Q: What is the target?

A: It is a putative pterin-4-alpha-carbinolamine dehydratase from bacteria, and the binder is a nanobody. All structures and effects on binding discussed here come from computed models of the complex, with nothing measured.

Q: Here are the sequences, each numbered sequentially rather than by an antibody scheme.

Target: MDQDLQHAHCVPCEGGVAPLDAERVGLLLRSLSQWQVAGQAIRREFRFKNFYETMAFVNAVAWISHREDHHPDLELGYNRCVVHYSTHAIGGLSENDFICAARVDALLT

Starting nanobody: DVQLVESGGGLVQAGGSLRLSCAASGFTSSYSYEYWGRQAPGKGREWVSDIGWILGGKYYASSVKGRFTISRDNAKNTLYLQMNNLKPEDTALYYCVKGYRDSGGRKVSVWGQGTQVTVSS

Modelled complex:
């Protein structure tokens, strides 16, 4: 890969761009072992000690979403958060989804 | 800011070849995504080919795979599309697109005006 995912930045991915195929998705997932394909998205469940840690994580994810202008869908509970990334404009996955997933993973390191 | 100018289009008979160029001028960020698209008369835009900056490979739509080759000359800041074994269904306006982050960190898309490719039977 020409650049490490967690240090890359999302770029525009608009209509007319094809979603990544399974081969490209597989290559990008090699460095994101805890993320799984789910339909037209990738997802990962994160678990925490309590609600305060969960919400701190959610706020950090929101900050990444703000800076990258690329937003996940979230499922949130007392001590867990499931993060889903997809690129709705193209009806599938783009490199932006994996960049953001890597940045979210980096929050725990 | 960044401007894209396509060239190399024209009229060619089926089976022929053309090489398209997309010259970029202005500020070019290291964070960019570049691709070729095309639009046939009365149809929507179709992604044709890109060079993945994260993956570092070359990718093609199934309709052109094996016939078209994308390349980039970084010294000239120019993206190329070599089109071989052209078919009438390849007739379209071919355009390049560059997506990048400007100096303020905003996502920006720049589109070229396009170059017409017409393939006669």
């Amino acid at each position: 890969m020409d650049q490490d995912l967690q240090h890359a930045h999302c770029v525009p991915c608009e209509g007319g761009v094809a979603p990544l195929d399974a081969e490209r998705v597989g290559l990008l997932l090699r460095s994101l072992s805890q993320w799984q394909v789910a339909g037209q998205a990738i997802r990962r469940e994160f678990r925490f000690k309590n609600f305060y840690e969960t919400m701190a994580f959610v706020n950090a994810v929101a900050w990444i979403s703000h800076r990258e202008d690329h937003h996940p869908d979230l499922e949130l509970g007392y001590n867990r958060c499931v993060v889903h990334y997809s690129t709705h404009a193209i009806g599938g996955l783009s490199e932006n989804d994996f960049i953001c997933a890597a940045r979210v993973d980096a929050l725990l390191t | 800011d960044v401007q894209l100018v396509e060239s190399g289009g024209g009229l060619v008979q089926a089976g022929g070849s053309l090489r398209l160029s997309c010259a970029a001028s202005g500020f070019t960020s290291s964070y960019s995504y570049e691709y070729w698209g095309r639009q046939a008369p009365g149809k929507g835009r179709e992604w044709v080919s890109d060079i993945g900056w994260i993956l570092g490979g070359k990718y093609y739509a199934s309709s052109v795979k094996g016939r078209f080759t994308i390349s980039r000359d970084n010294a000239k800041n120019t993206l190329y599309l070599q089109m071989n074994n052209l078919k009438p269904e390849d007739t379209a306006l071919y355009y390049c697109v560059k997506g990048y982050r400007d100096s303020g960190g905003r996502k920006v898309s720049v589109w070229g005006q396009g170059t017409q490719v017409t393939v006669s039977s």

What does the site look like?

A: Target loops supply a stretch from Ala8 to Ala18, including nonpolar Val11, Pro12 and Val17. Its helices add hydrophobic Leu5, Leu27, Leu28 and Ile99. The site also carries charges, among them Arg24, Glu14, Glu68, Asp69 and Glu95. The starting nanobody meets it with all three CDR loops and its own framework Trp47.

Q: What does the substitution W53N do in the nanobody's CDR2?

A: It makes the nanobody far less likely to bind, by the model. Binder Trp53 rests against target Gln3 and Ala8, whereas the asparagine candidate cannot be placed reliably. A small polar amide probably makes a poor replacement for that nonpolar surface. The starting design remains the current lead.

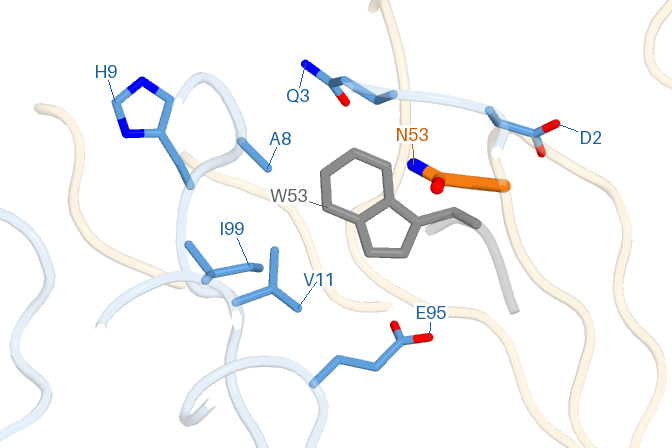
W53N is overlaid on the earlier pose near target Gln3 and Ala8, with the old side chain gray, the new one orange and target residues blue. Throughout, dashed lines are the polar contacts of just the one model drawn; the text counts only contacts that most of the models share.

Q: And R101F, in CDR3?

A: That candidate comes out far behind in the prediction. Binder Arg101 forms a salt bridge with target Glu68 and hydrogen bonds to the backbone of target Cys10, Arg67 and Glu68. A phenyl ring offers neither charge nor donors, which may be why no dependable complex emerges.

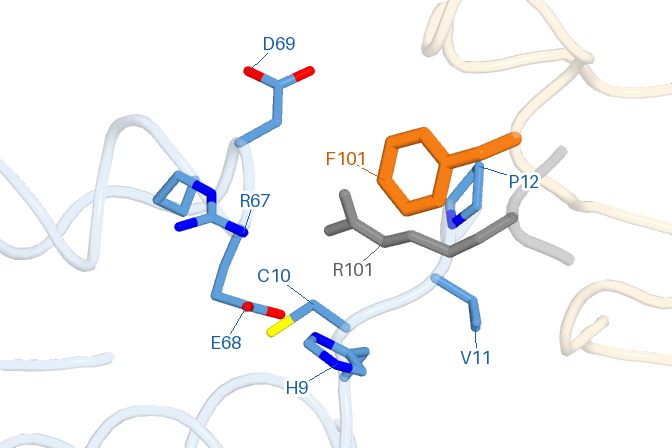
R101F is shown with target Cys10, Arg67 and Glu68.

Q: How about G56K in CDR2 with K107W in CDR3?

A: The modelled interaction gets weaker, and its geometry is uncertain. Binder Gly56 has no consistent contact, but Lys107 lies along target Cys10, Val11, Pro12 and Asp69 and hydrogen bonds to the backbone of Glu68 and Asp69. Rigid tryptophan may be unable to copy that, though either substitution could be responsible.

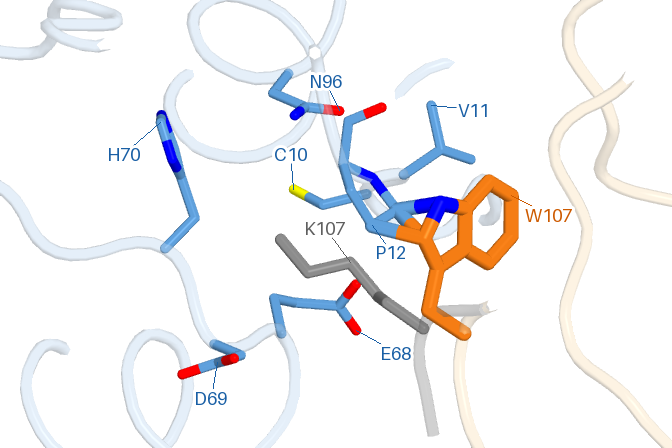
K107W appears among target Val11, Pro12, Glu68 and Asp69.

Q: What happens with Y31Q in CDR1 plus D50Q in CDR2?

A: The pair is predicted to be deleterious, with no trustworthy placement. In the current lead, Tyr31 touches target Gln3 and His9, while binder Asp50 makes a salt bridge with target Arg24. Glutamines remove both the ring and the charge, and their separate costs are unknown.

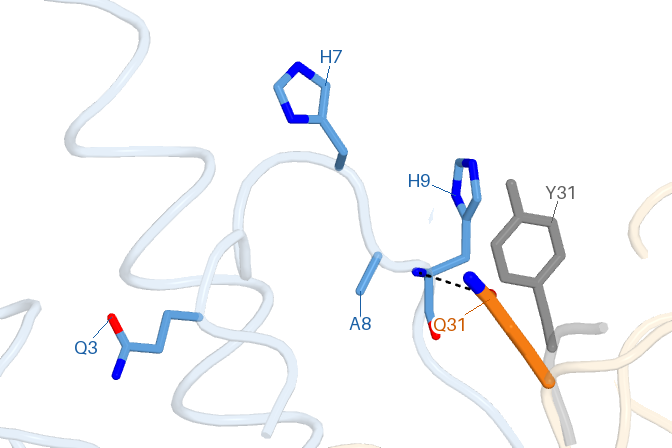
Y31Q is drawn beside target Gln3 and His9.

Q: What about Y100I and K107M, both in CDR3?

A: Together they are predicted to diminish binding sharply, leaving the pose unresolved. Binder Tyr100 only grazes target Val11 and Pro12. Methionine resembles Lys107 in shape but lacks the amino group that bonds to the target backbone. That loss is a plausible cause, although Y100I may contribute.

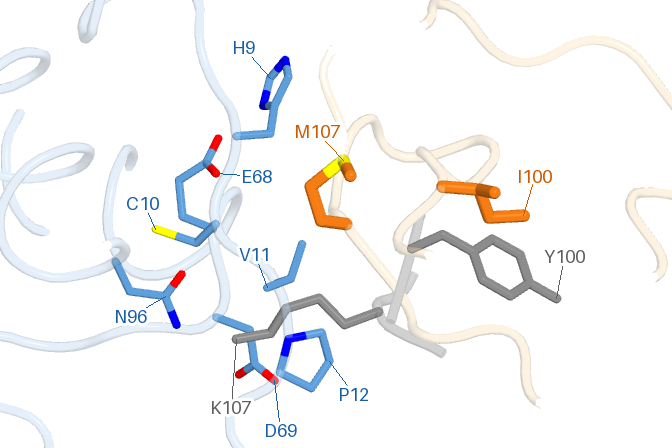
K107M and Y100I are shown with target Val11, Pro12, Glu68 and Asp69.

Q: And K107A alone?

A: It comes out behind in the prediction, without a reliable pose. Alanine cannot span target Cys10 to Pro12 or donate side-chain hydrogen bonds to the target backbone at Glu68 and Asp69. This isolated substitution suggests that the lysine itself matters.

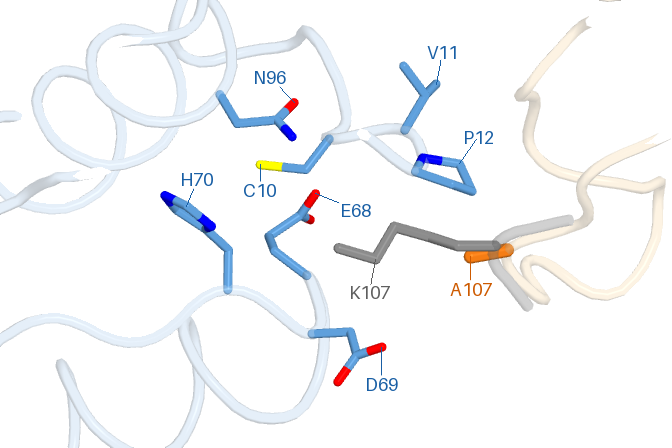
K107A is seen near target Cys10, Pro12, Glu68 and Asp69.

Q: How does I54L in CDR2 fare with G99E in CDR3?

A: By the model, this candidate is much less likely to bind, and its placement is unclear. Binder Ile54 nestles among target Leu5, Leu28, Glu95 and Ile99, while binder Gly99 skims target Val11 and Pro12. Leucine's different branching may fit poorly, or glutamate may put a charge against nonpolar surface.

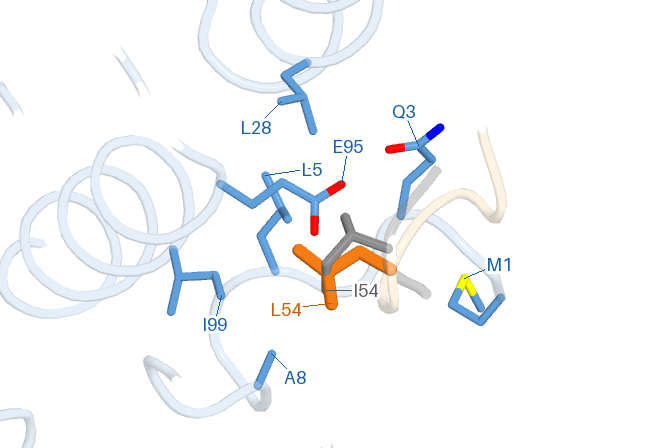
I54L is pictured among target Leu5, Leu28, Glu95 and Ile99.

Q: What does R101V do?

A: The modelled interaction gets much weaker, with no convincing arrangement. Like phenylalanine, valine cannot keep the salt bridge to target Glu68 or the nearby hydrogen bonds. Hydrophobic residues of quite different sizes fare badly, which points to a need for arginine's polar tip.

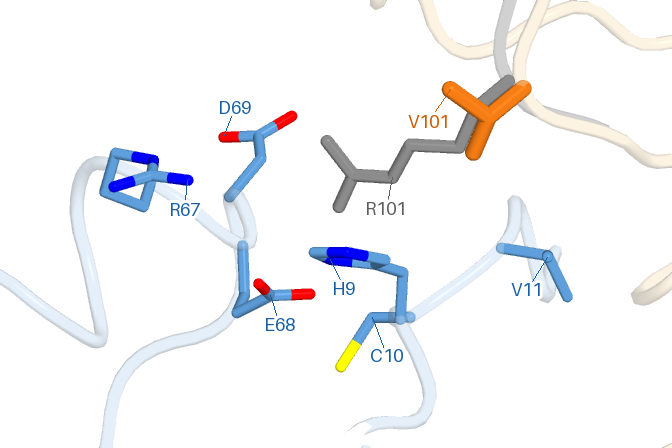
R101V appears with target Cys10, Arg67 and Glu68.

Q: What about G99A with Y100F in CDR3?

A: The pair is predicted to be beneficial, and both enter the current lead. Where glycine only skims the target, binder Ala99 sits against target Pro12. Binder Phe100, like tyrosine, just brushes target Val11 and Pro12, and binder Leu55 gains contact with target Met1. The added methyl may improve the fit, but neither substitution is tested alone.

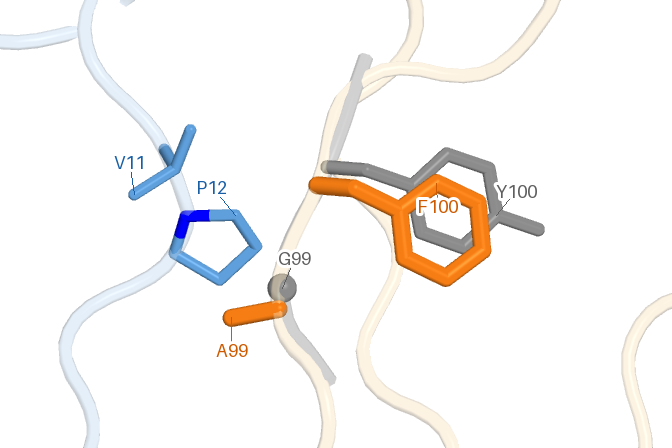
G99A and Y100F are drawn beside target Val11 and Pro12.

Q: On that background, what does W53L do?

A: It is predicted to boost binding greatly and is carried forward. In the preceding lead, Trp53 contacts target Ala8, Val11 and Ile99, and its backbone hydrogen bonds to target Glu95. Leucine keeps only the Val11 contact and that bond. However, binder Tyr31 gains a hydrogen bond to the target's His9 backbone and contact with Val11. The smaller side chain may let neighbouring CDR1 settle closer.

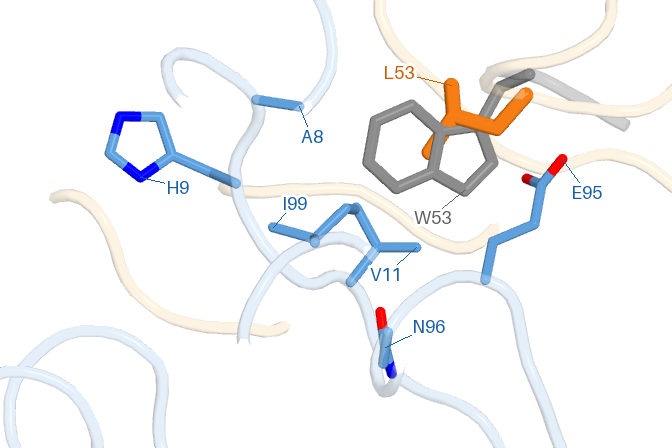
W53L is shown with target Ala8, Val11, Glu95 and Ile99.

Q: And A99L?

A: This candidate is less likely to bind, by the model, so alanine stays. Ala99 in the current lead touches target Val11 and Pro12, but leucine retains only Pro12. Binder Trp47 also loses target Val17, suggesting that the extra bulk shifts the interface.

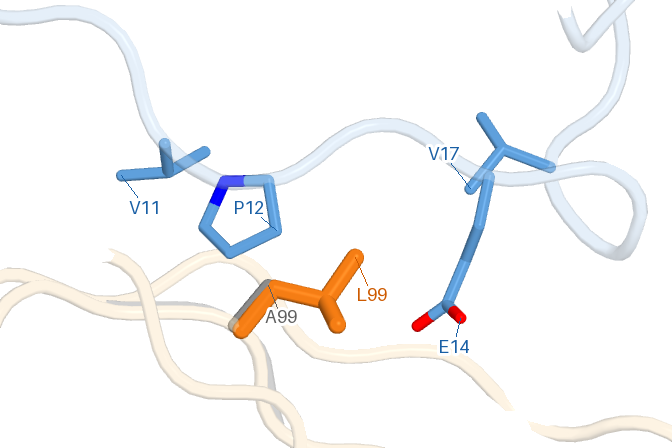
A99L is seen near target Val11, Pro12 and Val17.

Q: How does L53F compare?

A: It falls far behind in the prediction. Phenylalanine keeps leucine's contacts and adds target Ile99. Meanwhile, binder Tyr31 picks up target Ala8 but loses Val11 and its bond to the His9 backbone. An aromatic ring at binder position 53 seems to obstruct the arrangement that leucine allows.

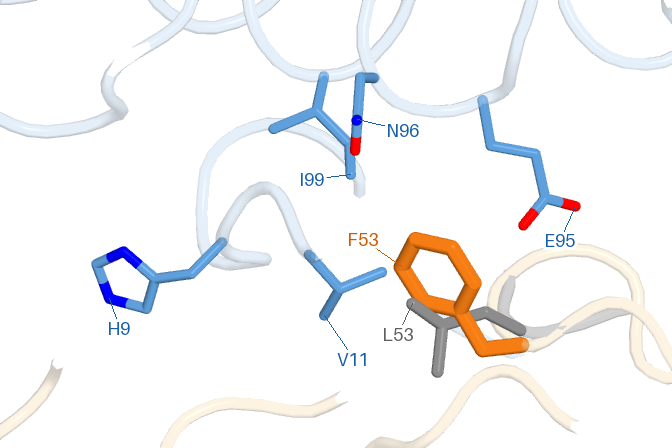
L53F appears among target His9, Val11, Glu95 and Ile99.

Q: What happens with L55G in CDR2?

A: The modelled interaction gets stronger, and Gly55 joins the current lead. Binder Leu55 lies against target Arg24, Leu27 and Leu28, with a backbone hydrogen bond to target Glu95, whereas glycine makes no lasting contact. The contacts do not explain the gain. Glycine might relieve strain in the loop, but that is conjecture.

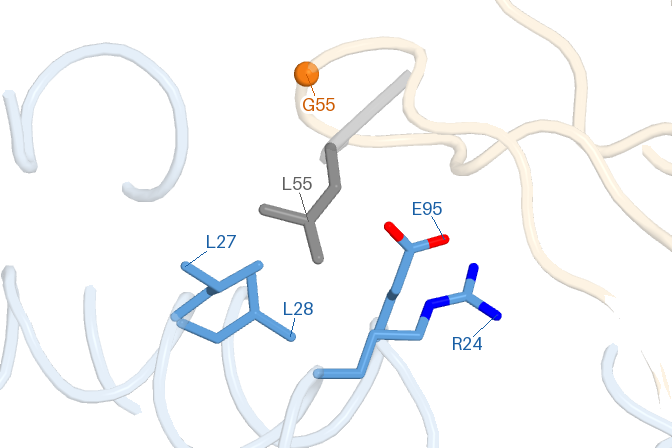
L55G is pictured with target Arg24, Leu27, Leu28 and Glu95.

Q: What about V108M in CDR3?

A: It is predicted to be roughly neutral, and the current lead keeps valine. Either side chain only grazes target Pro12, so this position probably contributes little to the interface.

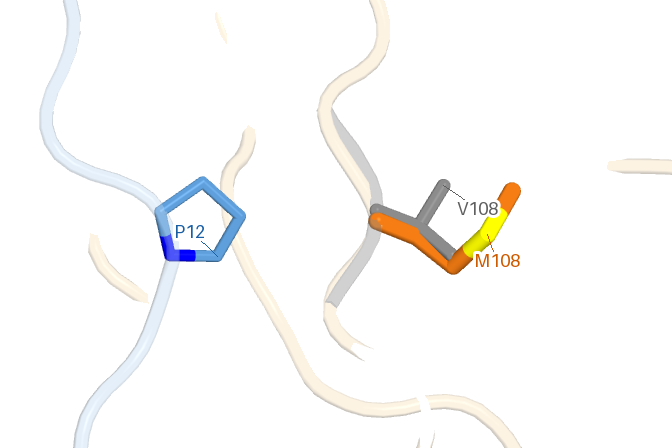
V108M is drawn beside target Pro12.

Q: How does L53F fare with Gly55 present?

A: It is again predicted to be strongly deleterious. Phenylalanine retains leucine's contacts and also presses against target Glu95 and Ile99, yet binder Tyr31 loses its hydrogen bond to the target's His9 backbone. That loss in both backgrounds suggests that extra local contact comes at a neighbour's expense.

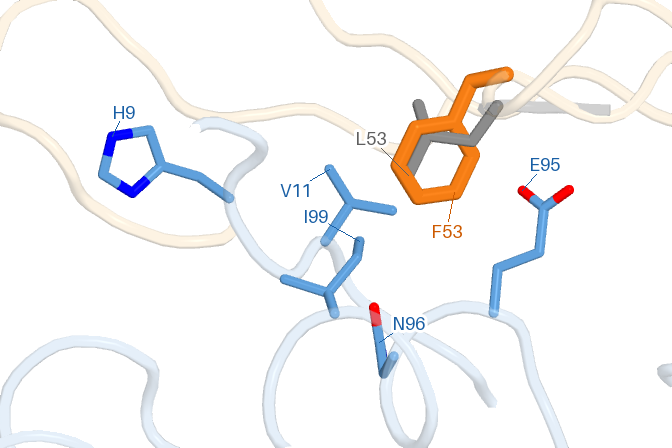
L53F is shown near target His9, Val11, Glu95 and Ile99.

Q: And Y33F in CDR1 together with I54N?

A: The model makes this candidate far less likely to bind and gives it no settled position. Binder Tyr33 touches target Val17, and phenylalanine preserves its ring. Binder Ile54 sits among target Leu5, Leu28 and Ile99, its backbone bonded to target Glu95. Polar asparagine in that hydrophobic patch seems the likelier problem, though the effects are not separated.

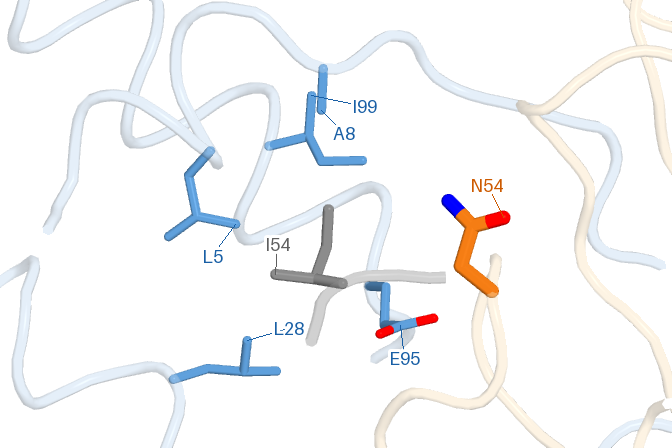
I54N is overlaid on the earlier pose among target Leu5, Leu28, Glu95 and Ile99.

Q: What does Y59E do in CDR2?

A: It is predicted to diminish binding greatly. Binder Tyr59 lies against target Arg24. Glutamate could in principle pair with that arginine, but no reliable complex results. The ring's broad surface may suit this spot better than another negative charge, since binder Asp50 already supplies one.

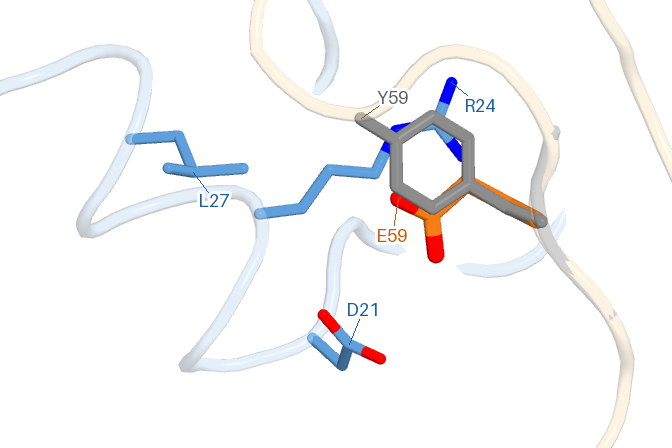
Y59E is overlaid on the earlier pose near target Asp21, Arg24 and Leu27.

Q: And L53S?

A: The modelled interaction becomes far weaker, so leucine stays. Serine keeps the backbone bond to target Glu95 and adds a side-chain one, but gives up target Val11. Binder Tyr31 loses its bond to target His9, and binder Ile54 loses its backbone bond to target Glu95. The new polar contact apparently cannot replace leucine's nonpolar fit.

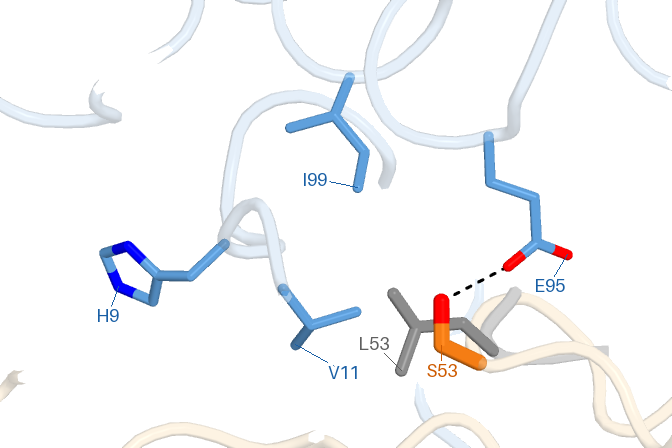
L53S appears with target His9, Val11 and Glu95.

Q: Which design is best overall?

A: The one carrying W53L, L55G, G99A and Y100F. It comes out far ahead of the start in the prediction, with a confidently modelled interface.

Its sequence is: DVQLVESGGGLVQAGGSLRLSCAASGFTSSYSYEYWGRQAPGKGREWVSDIGLIGGGKYYASSVKGRFTISRDNAKNTLYLQMNNLKPEDTALYYCVKAFRDSGGRKVSVWGQGTQVTVSS

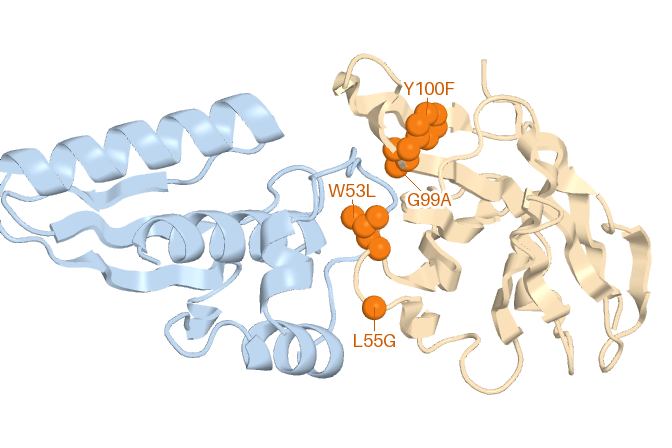
The whole final complex shows the target in pale blue and the binder in pale orange, with side chains that differ from the start as orange spheres.

Q: What does this target want from a binder?

A: The predictions favor long, positive hydrogen-bond donors in CDR3. Binder Arg101 pairs with target Glu68, and binder Lys107 reaches the target backbone at Glu68 and Asp69. For nonpolar surfaces, they favor closely sized side chains: binder Leu53 against target Val11, binder Ala99 against target Val11 and Pro12, and binder Ile54 among target Leu5, Leu28 and Ile99. The evidence for Ile54 comes only from its contacts and paired substitutions.

Around these, the favored model has binder Tyr31 bonded to the target's His9 backbone, and the binder's aromatic Tyr33, Tyr35 and Trp47 gathered on target Val17. Binder Asp50 and Tyr59 meet target Arg24, and binder Ser109 bonds to target Glu14. Glycine is preferred to leucine at binder position 55, while position 108 accepts valine or methionine.

In the binder, the predictions argue against nonpolar replacements at 101 or 107, aromatic or small polar residues at 53, leucine's bulk at 99, and glutamate at 59. They favor side chains that fit while preserving their neighbours' contacts with the target.